Target, a DUF1801 domain-containing protein: MNQDKEATHFIEKAGEEQREILKLLRNLIAQAVPEAKEQFKWNRPVYGTQKDFSYLQTAKNYVTLGFFNFKKVDDPKRLLEGTGKQMRHIKISKKEDIKAELFSTMLHQAAKQSGN

Starting antibody Fv, numbered sequentially along each chain: VH: EVKLHQSGAELVNPGASVKISCKAPGYDVTGQFLEWVKQRPGHGLEWIGEIHPTLDFINYNEKFKDKATFTADTSSNTAYMQLSSLTSDDSAVYYCAKLIGGYWGQGTTVTVSS VL: DIELTQSPSSMYASLGERVTITCKASQDISKVLNWFQQKPGKSPKTLIYHADSLADGVPSRFSGSGSGQDYSLIISSLEFEDMGIYYCLQGSELPYTFGGGTKLELK

Predicted complex (target, then binder):
């Protein structure tokens, strides 16, 4: 996966704990979806194949792992939050909140090409 | 191309420690999520834990938290697992693996003499 | 801990036969399931990850399917090199856990 210069700047400018979480999630996305492209859109890192499937964002006390279409993603643990019609996110406030294999599978599902 | 290479077999006395290495030529194993796995005849496979060395991310299986210690040396591109206070129950083949992406090391046989 | 129950524990099959091996989880694991092959004296080799994604270099006769608690590994036409023990692993919840294995032998 490419590393976008603006996305790198966004990550490096984050507070220390948030930066570590962002780097873990960026690395996890790259491993889970090797064909993904990283872009910088809407003031955040955005990840896509034919369509954008995920994004990273910061808030005051957490990092957001976002999904553009939550219906593609199995979430039996109810990690996904938000009220949008399509978009949901996971809040990650510390490294221990990162579930590497679970998040990898969720990202893989989100990135899958749908039939029309 | 990623291939994980582990250190060789160990024959050790009870109460000793052993340190198993894991590296991949031409690939940065310390910049990856790595898993450690134990395999004993008749006991199947057991997950020991996971580490991302350069990002300081570690999870131990509670069963092994007082037995195994994960470390790494980024300058030599090598991850390590140390097993302490060895008993006969620790005699096994130990693997490092990259589960995301699907690669396994060749395994390291540890034999604890009685 | 999540228990994974593999079926059958062992089986015999003929060359060219379609083989199905199952893995049942004690709770929903959201397709966070990998399949591995292990030949005698060798390390495990990953076949399938995310329940249905074929790993690099794995022949297309292998496939995975399933959701929730019920998962299958399918070999569409058995070849001699496919003999060995097959394991599933769940990564949905810590600690990660393995199935007990399915030994596949040539008839």
């Amino acid at each position: 996966m490419n590393q976008d210069k603006e996305a790198t700047h966004f990550i490096e400018k984050a507070g220390e704990e948030q930066r570590e979480i962002l780097k873990l999630l960026r690395n996890l996305i790259a491993q889970a979806v090797p064909e993904a492209k990283e872009q910088f859109k809407w003031n955040r890192p955005v990840y896509g194949t034919q369509k954008d499937f995920s994004y990273l964002q910061t808030a005051k006390n957490y990092v957001t792992l976002g999904f553009f279409n939550f219906k593609k993603v199995d979430d039996p643990k109810r990690l996904l939050e938000g009220t949008g019609k399509q978009m949901r996110h996971i809040k990650i406030s510390k490294k221990e909140d990162i579930k590497a294999e679970l998040f990898s599978t969720m990202l893989h599902q989100a990135a899958k090409q749908s039939g029309n | 191309e990623v291939k994980l290479h582990q250190s060789g077999a160990e024959l050790v006395n009870p109460g000793a420690s052993v340190k198993i290495s894991c590296k991949a030529p031409g690939y940065d194993v310390t910049g990856q999520f790595l898993e450690w796995v134990k395999q004993r005849p008749g006991h199947g496979l057991e997950w020991i834990g996971e580490i991302h060395p350069t990002l300081d991310f570690i999870n131990y299986n509670e069963k092994f938290k007082d037995k195994a210690t994960f470390t790494a040396d980024t300058s030599s591109n090598t991850a390590y697992m140390q097993l302490s206070s060895l008993t006969s129950d620790d005699s096994a083949v130990y693997y490092c693996a990259k589960l995301i992406g699907g690669y396994w090391g060749q395994g390291t046989t540890v034999t604890v003499s009685s | 801990d999540i228990e994974l129950t593999q079926s059958p524990s062992s089986m015999y099959a003929s060359l060219g036969e379609r083989v199905t091996i199952t893995c049942k989880a004690s709770q929903d694991i959201s397709k966070v399931l990998n399949w591995f092959q292990q030949k005698p004296g060798k390390s495990p080799k990953t076949l399938i990850y995310h329940a249905d994604s074929l790993a690099d270099g794995v022949p297309s006769r292998f496939s995975g399917s399933g959701s929730g608690q019920d998962y299958s590994l399918i070999i569409s036409s058995l070849e001699f090199e496919d003999m060995g023990i097959y394991y599933c692993l769940q990564g949905s919840e810590l600690p990660y856990t393995f199935g007990g294995g399915t030994k596949l032998e040539l008839k």

All structures and binding effects described here were predicted by computation, and none was measured in a laboratory.

## Round 1

Heavy-chain p.Gly31Gln increased predicted affinity and became part of the baseline. This CDR-H1 residue made a backbone hydrogen bond to target Asn27 both before and after, so the benefit may have been indirect. Nearby, heavy-chain Phe33 gained packing against target Asn27 and a backbone hydrogen bond to target Gln31, although heavy-chain Asp56 lost its bond to target Lys95. Replacing a flexible glycine may have steadied the loop.

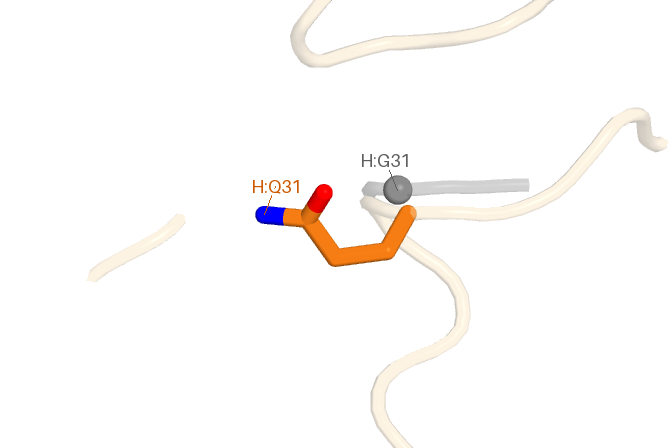
Heavy-chain p.Gly31Gln, with the old residue gray and the new one orange; target residues, blue in close-ups, are too distant to appear here. Throughout, dashed lines are the polar contacts of just the one model drawn; the discussion ignores those that don't recur across predictions.

## Round 2

With heavy-chain p.Phe57Met + p.Leu99Phe and light-chain p.Val32Ser + p.His50Tyr, the modelled interaction became much weaker, and the baseline stayed. In CDR-H2, Phe57 had rested against target Leu24, Lys95 and Ile98, whereas methionine reached only Lys95. Light-chain Ser32 gained a hydrogen bond to target Thr105 but gave up valine's packing on Glu101 and Leu102, while light-chain Tyr50 lacked histidine's bond to that threonine. Reduced nonpolar contact on both chains is a plausible cause.

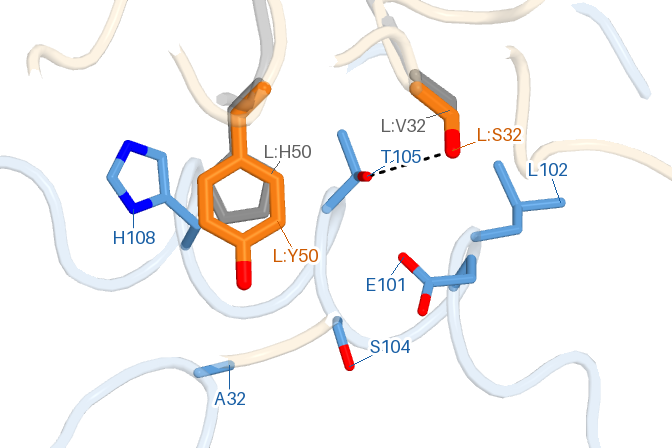
Light-chain p.His50Tyr + p.Val32Ser beside target Glu101, Leu102, Ser104, Thr105 and His108.

## Round 3

Heavy-chain p.Phe33Ser + p.Ile100Asp and light-chain p.Val32Asn + p.Glu93Tyr were predicted to diminish binding greatly and were discarded. The variant could not be placed reliably, so only the old contacts offer clues. Three hydrophobic side chains became polar, including heavy-chain Phe33, which had covered target Leu24, Leu28 and Ala100. Tyrosine also lacks the charge that had paired light-chain Glu93 with target Lys77.

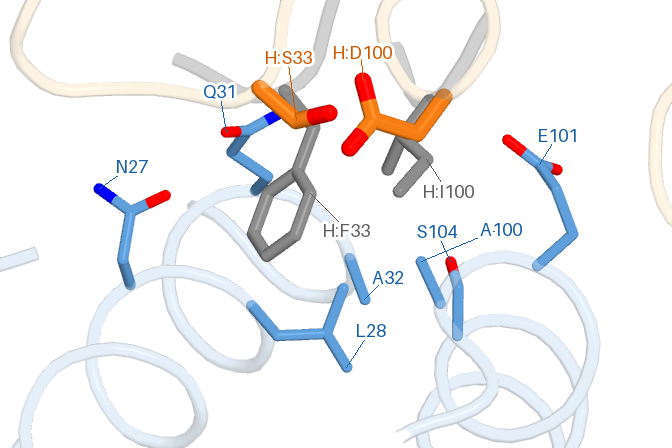
Heavy-chain p.Phe33Ser + p.Ile100Asp laid onto the baseline pose, near target Leu28, Gln31, Ala100 and Ser104.

## Round 4

After heavy-chain p.Ile100Leu and light-chain p.Lys31Asn + p.Val32Pro + p.Gly91Leu, predicted affinity decreased steeply, leaving the baseline in place. No dependable binding arrangement emerged. Light-chain Val32 had packed against target Glu101, Leu102 and Thr105, with light-chain Gly91 at the edge of the same patch. Proline may have distorted CDR-L1, or leucine may have needed more room than glycine left.

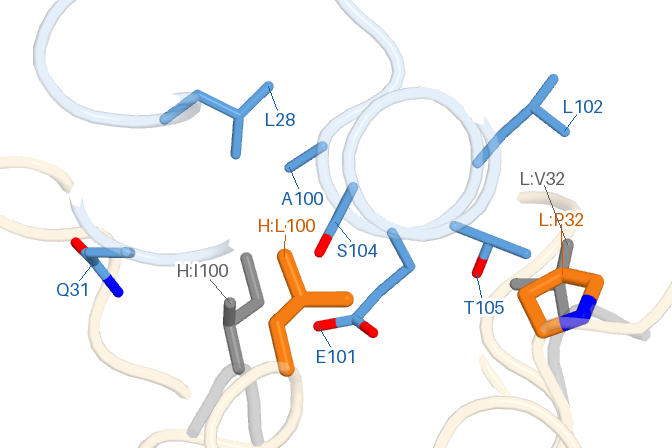
Heavy-chain p.Ile100Leu and light-chain p.Val32Pro overlaid on the baseline pose, with target Gln31, Glu101, Leu102, Ser104 and Thr105.

## Round 5

Heavy-chain p.Ile100Trp and light-chain p.Ser30Ala + p.Ser53Thr + p.Gly91Asp made the modelled interaction far weaker and were not kept. The variant's position on the target was uncertain. Tryptophan may have been too bulky where heavy-chain Ile100 had met target Gln31 and Ser104. Light-chain Asp91 would also have brought a negative charge close to target Glu101.

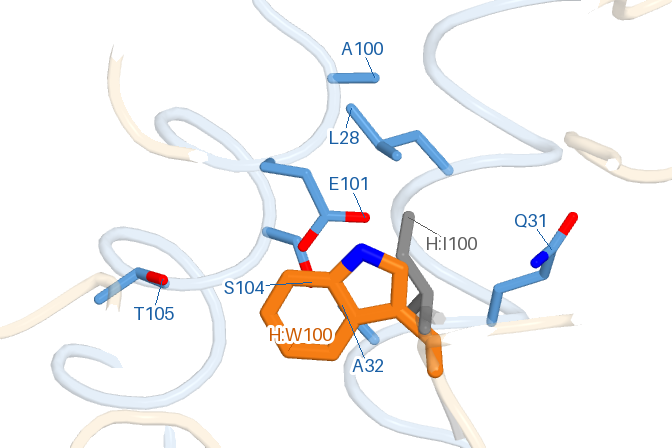
Heavy-chain p.Ile100Trp superimposed on the baseline pose, among target Leu28, Gln31, Ala100 and Ser104.

## Round 6

On its own, heavy-chain p.Gly102Arg sharply decreased predicted affinity, so the baseline stood. This CDR-H3 glycine had made no consistent target contact, and arginine only grazed target Gln31 and Ala32. Heavy-chain Ile100 lost its packing on target Gln31 and Ser104, and light-chain His50 also came away from that serine. Heavy-chain Gln32, Asp56 and Leu99 gained contacts, evidently without compensating. In this setting, arginine seems to have disturbed the loop without finding a charged partner.

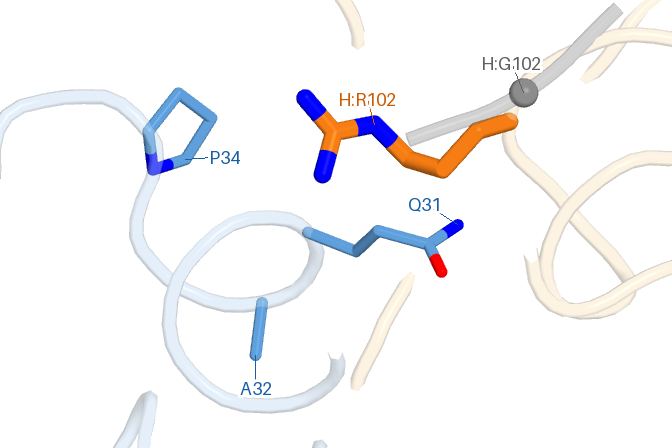
Heavy-chain p.Gly102Arg near target Gln31, Ala32 and Pro34.

## Round 7

Combining heavy-chain p.Phe33His + p.Asp56Glu with light-chain p.Gly91Lys + p.Ser92Asn was predicted to diminish binding severely, and the set was dropped. There was no trustworthy model of the new contacts. Histidine may have been a poor substitute for heavy-chain Phe33 against target Leu24 and Leu28. Lysine could in principle complement target Glu101, but, like leucine and aspartate, it may not have fitted at light-chain position 91.

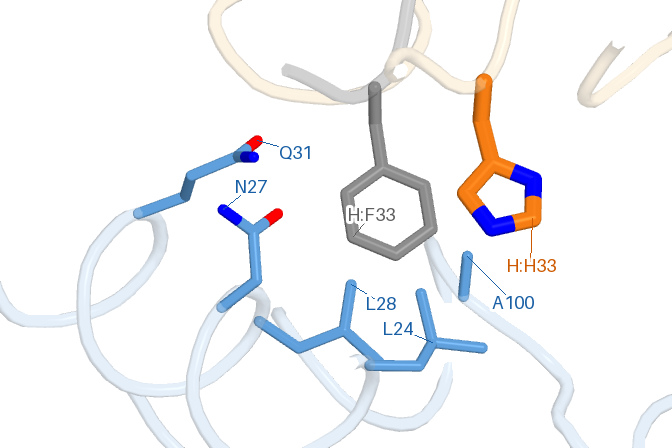
Heavy-chain p.Phe33His with target Leu24, Asn27, Leu28, Gln31 and Ala100.

## Round 8

Heavy-chain p.Glu35Lys + p.Phe57Ser and light-chain p.Ser30Phe + p.Tyr96Asn weakened the modelled interaction and were not carried forward. Replacing heavy-chain Glu35 removed a like charge near target Glu101, but the lysine found no lasting contact. Heavy-chain Ser57 still met target Leu24 but no longer Lys95 or Ile98, and light-chain Asn96 lost tyrosine's packing on target Glu101. Light-chain Phe30 lay against target Pro76 as serine had. The lost packing probably outweighed any electrostatic relief.

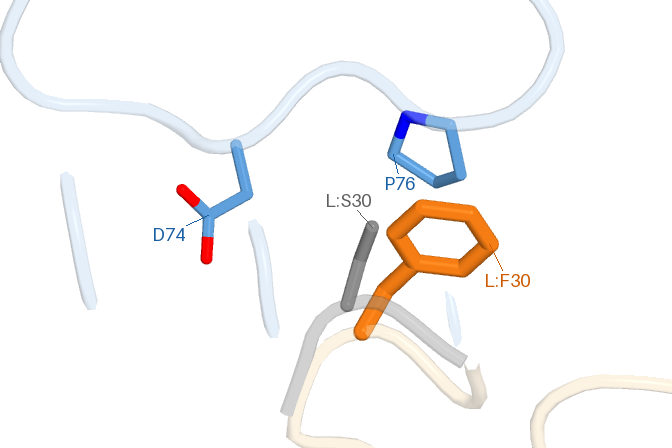
Light-chain p.Ser30Phe beside target Asp74 and Pro76.

## Round 9

With heavy-chain p.Glu35Asp + p.Glu50Asp + p.Leu55Phe + p.Asp56Phe, predicted affinity decreased, and the baseline was retained. Heavy-chain Asp35 still put a negative charge near target Glu101, and heavy-chain Asp50 lost a marginal contact with target Ala100. In CDR-H2, Phe55 kept leucine's contacts and added target Asn27, while Phe56 only skimmed target Lys95. These contacts do not readily explain the decline.

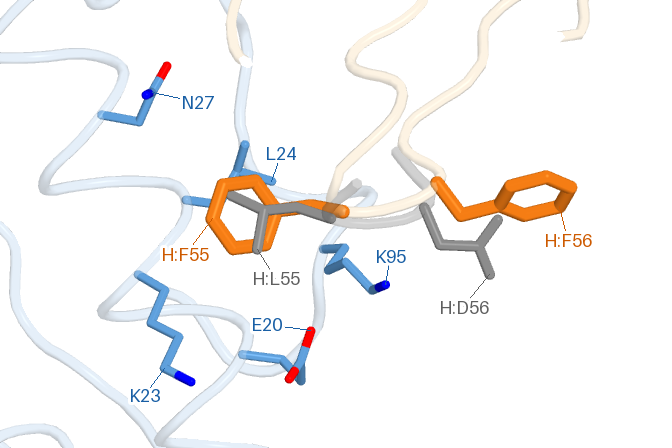
Heavy-chain p.Leu55Phe + p.Asp56Phe with target Lys23, Leu24, Asn27 and Lys95.

## Round 10

Light-chain p.Ser30Arg was predicted to diminish binding and was set aside. This CDR-L1 arginine preserved serine's packing on target Pro76 and extended to Leu102, but it also placed a positive charge near target Lys77. Repulsion likely cost more than the added contact returned.

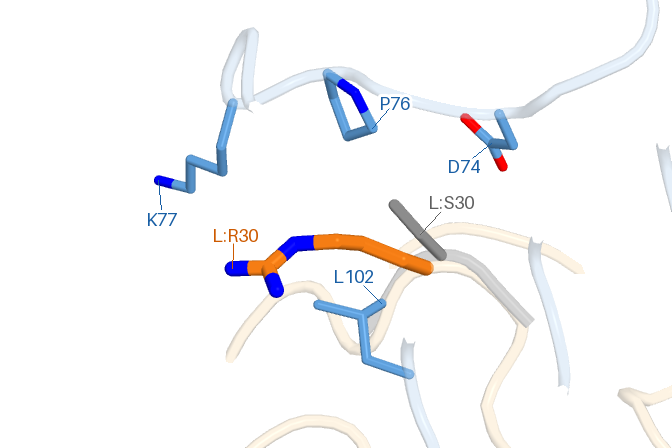
Light-chain p.Ser30Arg among target Asp74, Pro76, Lys77 and Leu102.

## Round 11

Under heavy-chain p.Phe33His + p.Ile100Leu and light-chain p.Glu93Asp + p.Tyr96Ser, the modelled interaction got weaker, so the baseline remained. Heavy-chain Phe33 had spanned target Leu24, Asn27, Leu28, Gln31 and Ala100, but histidine held only Leu28. The small light-chain Ser96 scarcely reached target Glu101. Both conservative changes preserved their contacts, which points to the loss of the two large rings as the likelier cause.

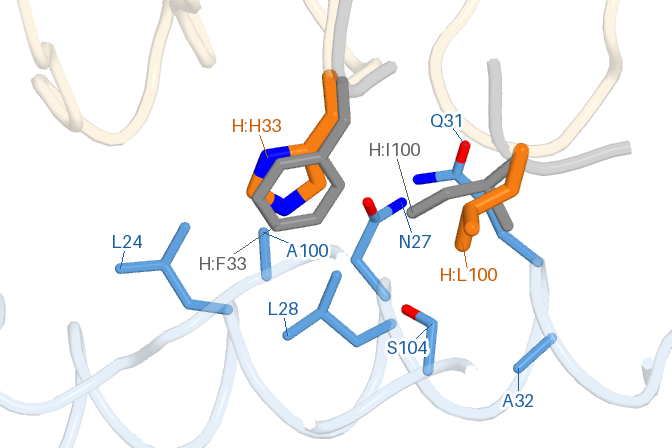
Heavy-chain p.Phe33His + p.Ile100Leu near target Leu24, Leu28, Gln31, Ala100 and Ser104.

## Round 12

Heavy-chain p.His52Phe was predicted to boost binding and joined the baseline. This CDR-H2 histidine had packed against target Leu24 and hydrogen-bonded to Asn27, whereas phenylalanine packed against both. The gain came even though heavy-chain Gln31 and Phe33 lost their backbone hydrogen bonds to the target, and Phe33 its packing on target Asn27. A nonpolar ring may suit the surface around target Leu24 well enough to offset those losses.

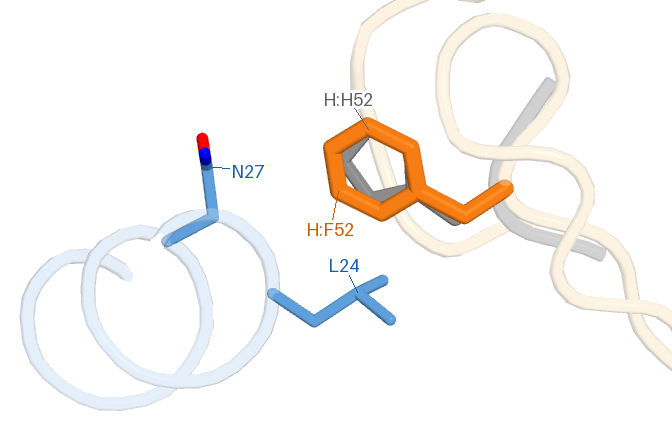
Heavy-chain p.His52Phe beside target Leu24 and Asn27.

## Round 13

Heavy-chain p.Gln32Asn + p.Gly102Arg and light-chain p.Lys31Ser + p.Tyr96Lys strengthened the modelled interaction, and all four entered the baseline. Target Glu101, previously packed against light-chain Tyr96, now formed salt bridges with light-chain Lys96 and heavy-chain Arg102, plus a hydrogen bond with light-chain Asn34. Heavy-chain Asn32 exchanged a faint contact with target Gln31 for a hydrogen bond to Asn27, while light-chain position 31 stayed peripheral.

Charge pairing around target Glu101 is an attractive explanation, though no change was isolated. The same arginine had been harmful alone in round 6, where it made no salt bridge, so its effect appears to depend on the surrounding residues.

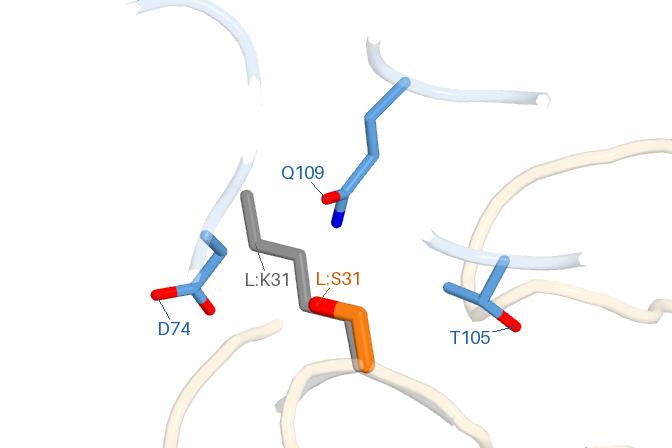
Light-chain p.Lys31Ser with target Asp74, Thr105 and Gln109.

## Round 14

Following heavy-chain p.Asn32Gln + p.Phe33Leu + p.Phe52Tyr and light-chain p.Glu93Asp, predicted affinity decreased, and none was kept. In CDR-H1, Gln32 lost the hydrogen bond to target Asn27, and Leu33 merely brushed target Leu28 and Ala100 where phenylalanine had packed broadly. Heavy-chain Tyr52 and light-chain Asp93 retained the main contacts of their predecessors, so the CDR-H1 changes are the likelier cause.

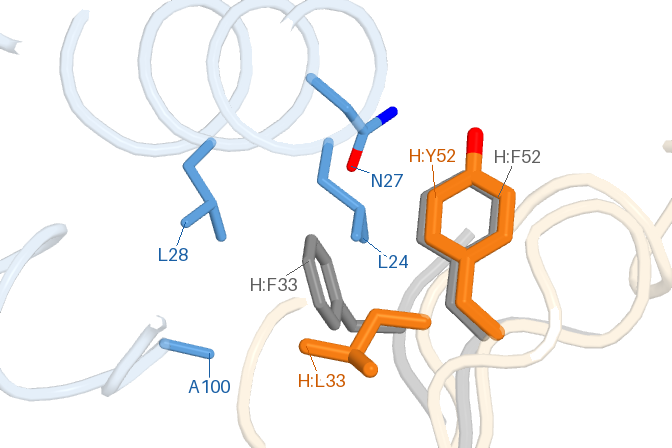
Heavy-chain p.Phe33Leu + p.Phe52Tyr near target Leu24, Asn27, Leu28 and Ala100.

## Round 15

Heavy-chain p.Asp56Trp left predicted affinity essentially unchanged and was not adopted. Aspartate had only a glancing contact with target Lys95, and tryptophan made a backbone hydrogen bond to it. The large ring gained no packing, suggesting that this CDR-H2 side chain contributes little.

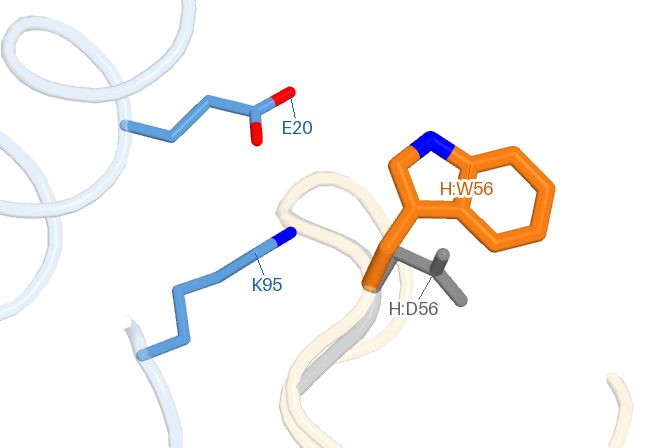
Heavy-chain p.Asp56Trp beside target Glu20 and Lys95.

## Round 16

Heavy-chain p.Phe52Leu + p.Leu99Pro and light-chain p.Asp52Thr + p.Glu93Asp were predicted to diminish binding, and the baseline held. Heavy-chain Leu52 reached target Leu24 but not Asn27, and heavy-chain Pro99 gave up packing on target Ala100 and Glu101. In CDR-L2, neutral Thr52 could not maintain aspartate's salt bridge with target Lys112. Any of these losses could have contributed.

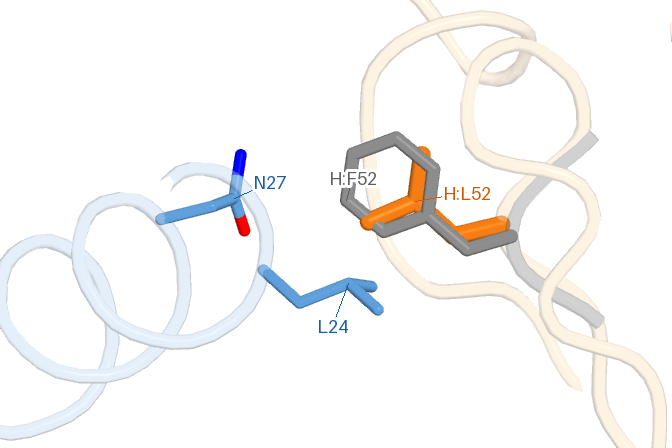
Heavy-chain p.Phe52Leu with target Leu24 and Asn27.

## Round 17

With light-chain p.Glu93Asp alone, the modelled interaction was about as strong as before, and the baseline kept glutamate. The shorter CDR-L3 side chain stopped packing against target Lys77 but preserved the salt bridge. Charge seems to matter more than length here, so this change probably did not drive the declines in rounds 11, 14 and 16.

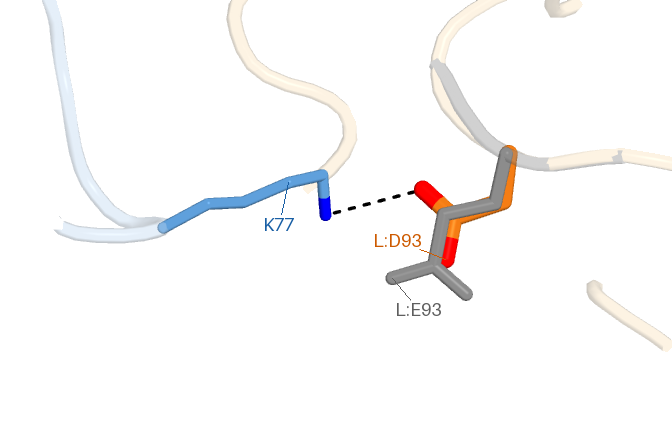
Light-chain p.Glu93Asp beside target Lys77.

## The resulting design

The best design overall was the baseline established in round 13: VH: EVKLHQSGAELVNPGASVKISCKAPGYDVTQNFLEWVKQRPGHGLEWIGEIFPTLDFINYNEKFKDKATFTADTSSNTAYMQLSSLTSDDSAVYYCAKLIGRYWGQGTTVTVSS VL: DIELTQSPSSMYASLGERVTITCKASQDISSVLNWFQQKPGKSPKTLIYHADSLADGVPSRFSGSGSGQDYSLIISSLEFEDMGIYYCLQGSELPKTFGGGTKLELK

It carried heavy-chain p.Gly31Gln + p.Gln32Asn + p.His52Phe + p.Gly102Arg and light-chain p.Lys31Ser + p.Tyr96Lys. Its predicted affinity was far higher than that of the starting Fv, and its interface was modelled with confidence.

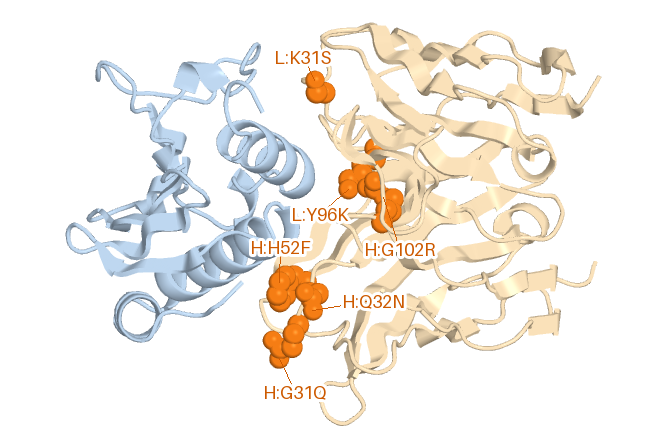
The whole final complex, with the target pale blue, the binder pale orange and side chains that differ from the start as orange spheres.

## What the predictions favor

The predictions favor aromatic packing over the target patch formed by Leu24, Leu28, Ile98 and Ala100, supplied by phenylalanines at heavy-chain positions 33, 52 and 57. Of these, only position 52 was tested alone. Beside them, they favor glutamine over glycine at heavy-chain position 31, and the best design used heavy-chain Asn32 to hydrogen-bond with target Asn27. Heavy-chain Leu99 and Ile100 and light-chain Val32 provided further nonpolar packing.

They also favor complementary charges: light-chain Lys96 together with heavy-chain Arg102 at target Glu101, either acidic residue at light-chain position 93 for target Lys77, and light-chain Asp52 for target Lys112. Light-chain His50 and Ser53 added hydrogen bonds to target Thr105 and His108, respectively.

The clearest things to avoid are arginine at light-chain position 30, near target Lys77, and heavy-chain Arg102 in a setting where it finds no acidic partner. On the less direct evidence of combined changes, the predictions also argue against smaller or more polar replacements for the three phenylalanines, polar residues or proline in place of light-chain Val32, and larger residues in place of light-chain Gly91.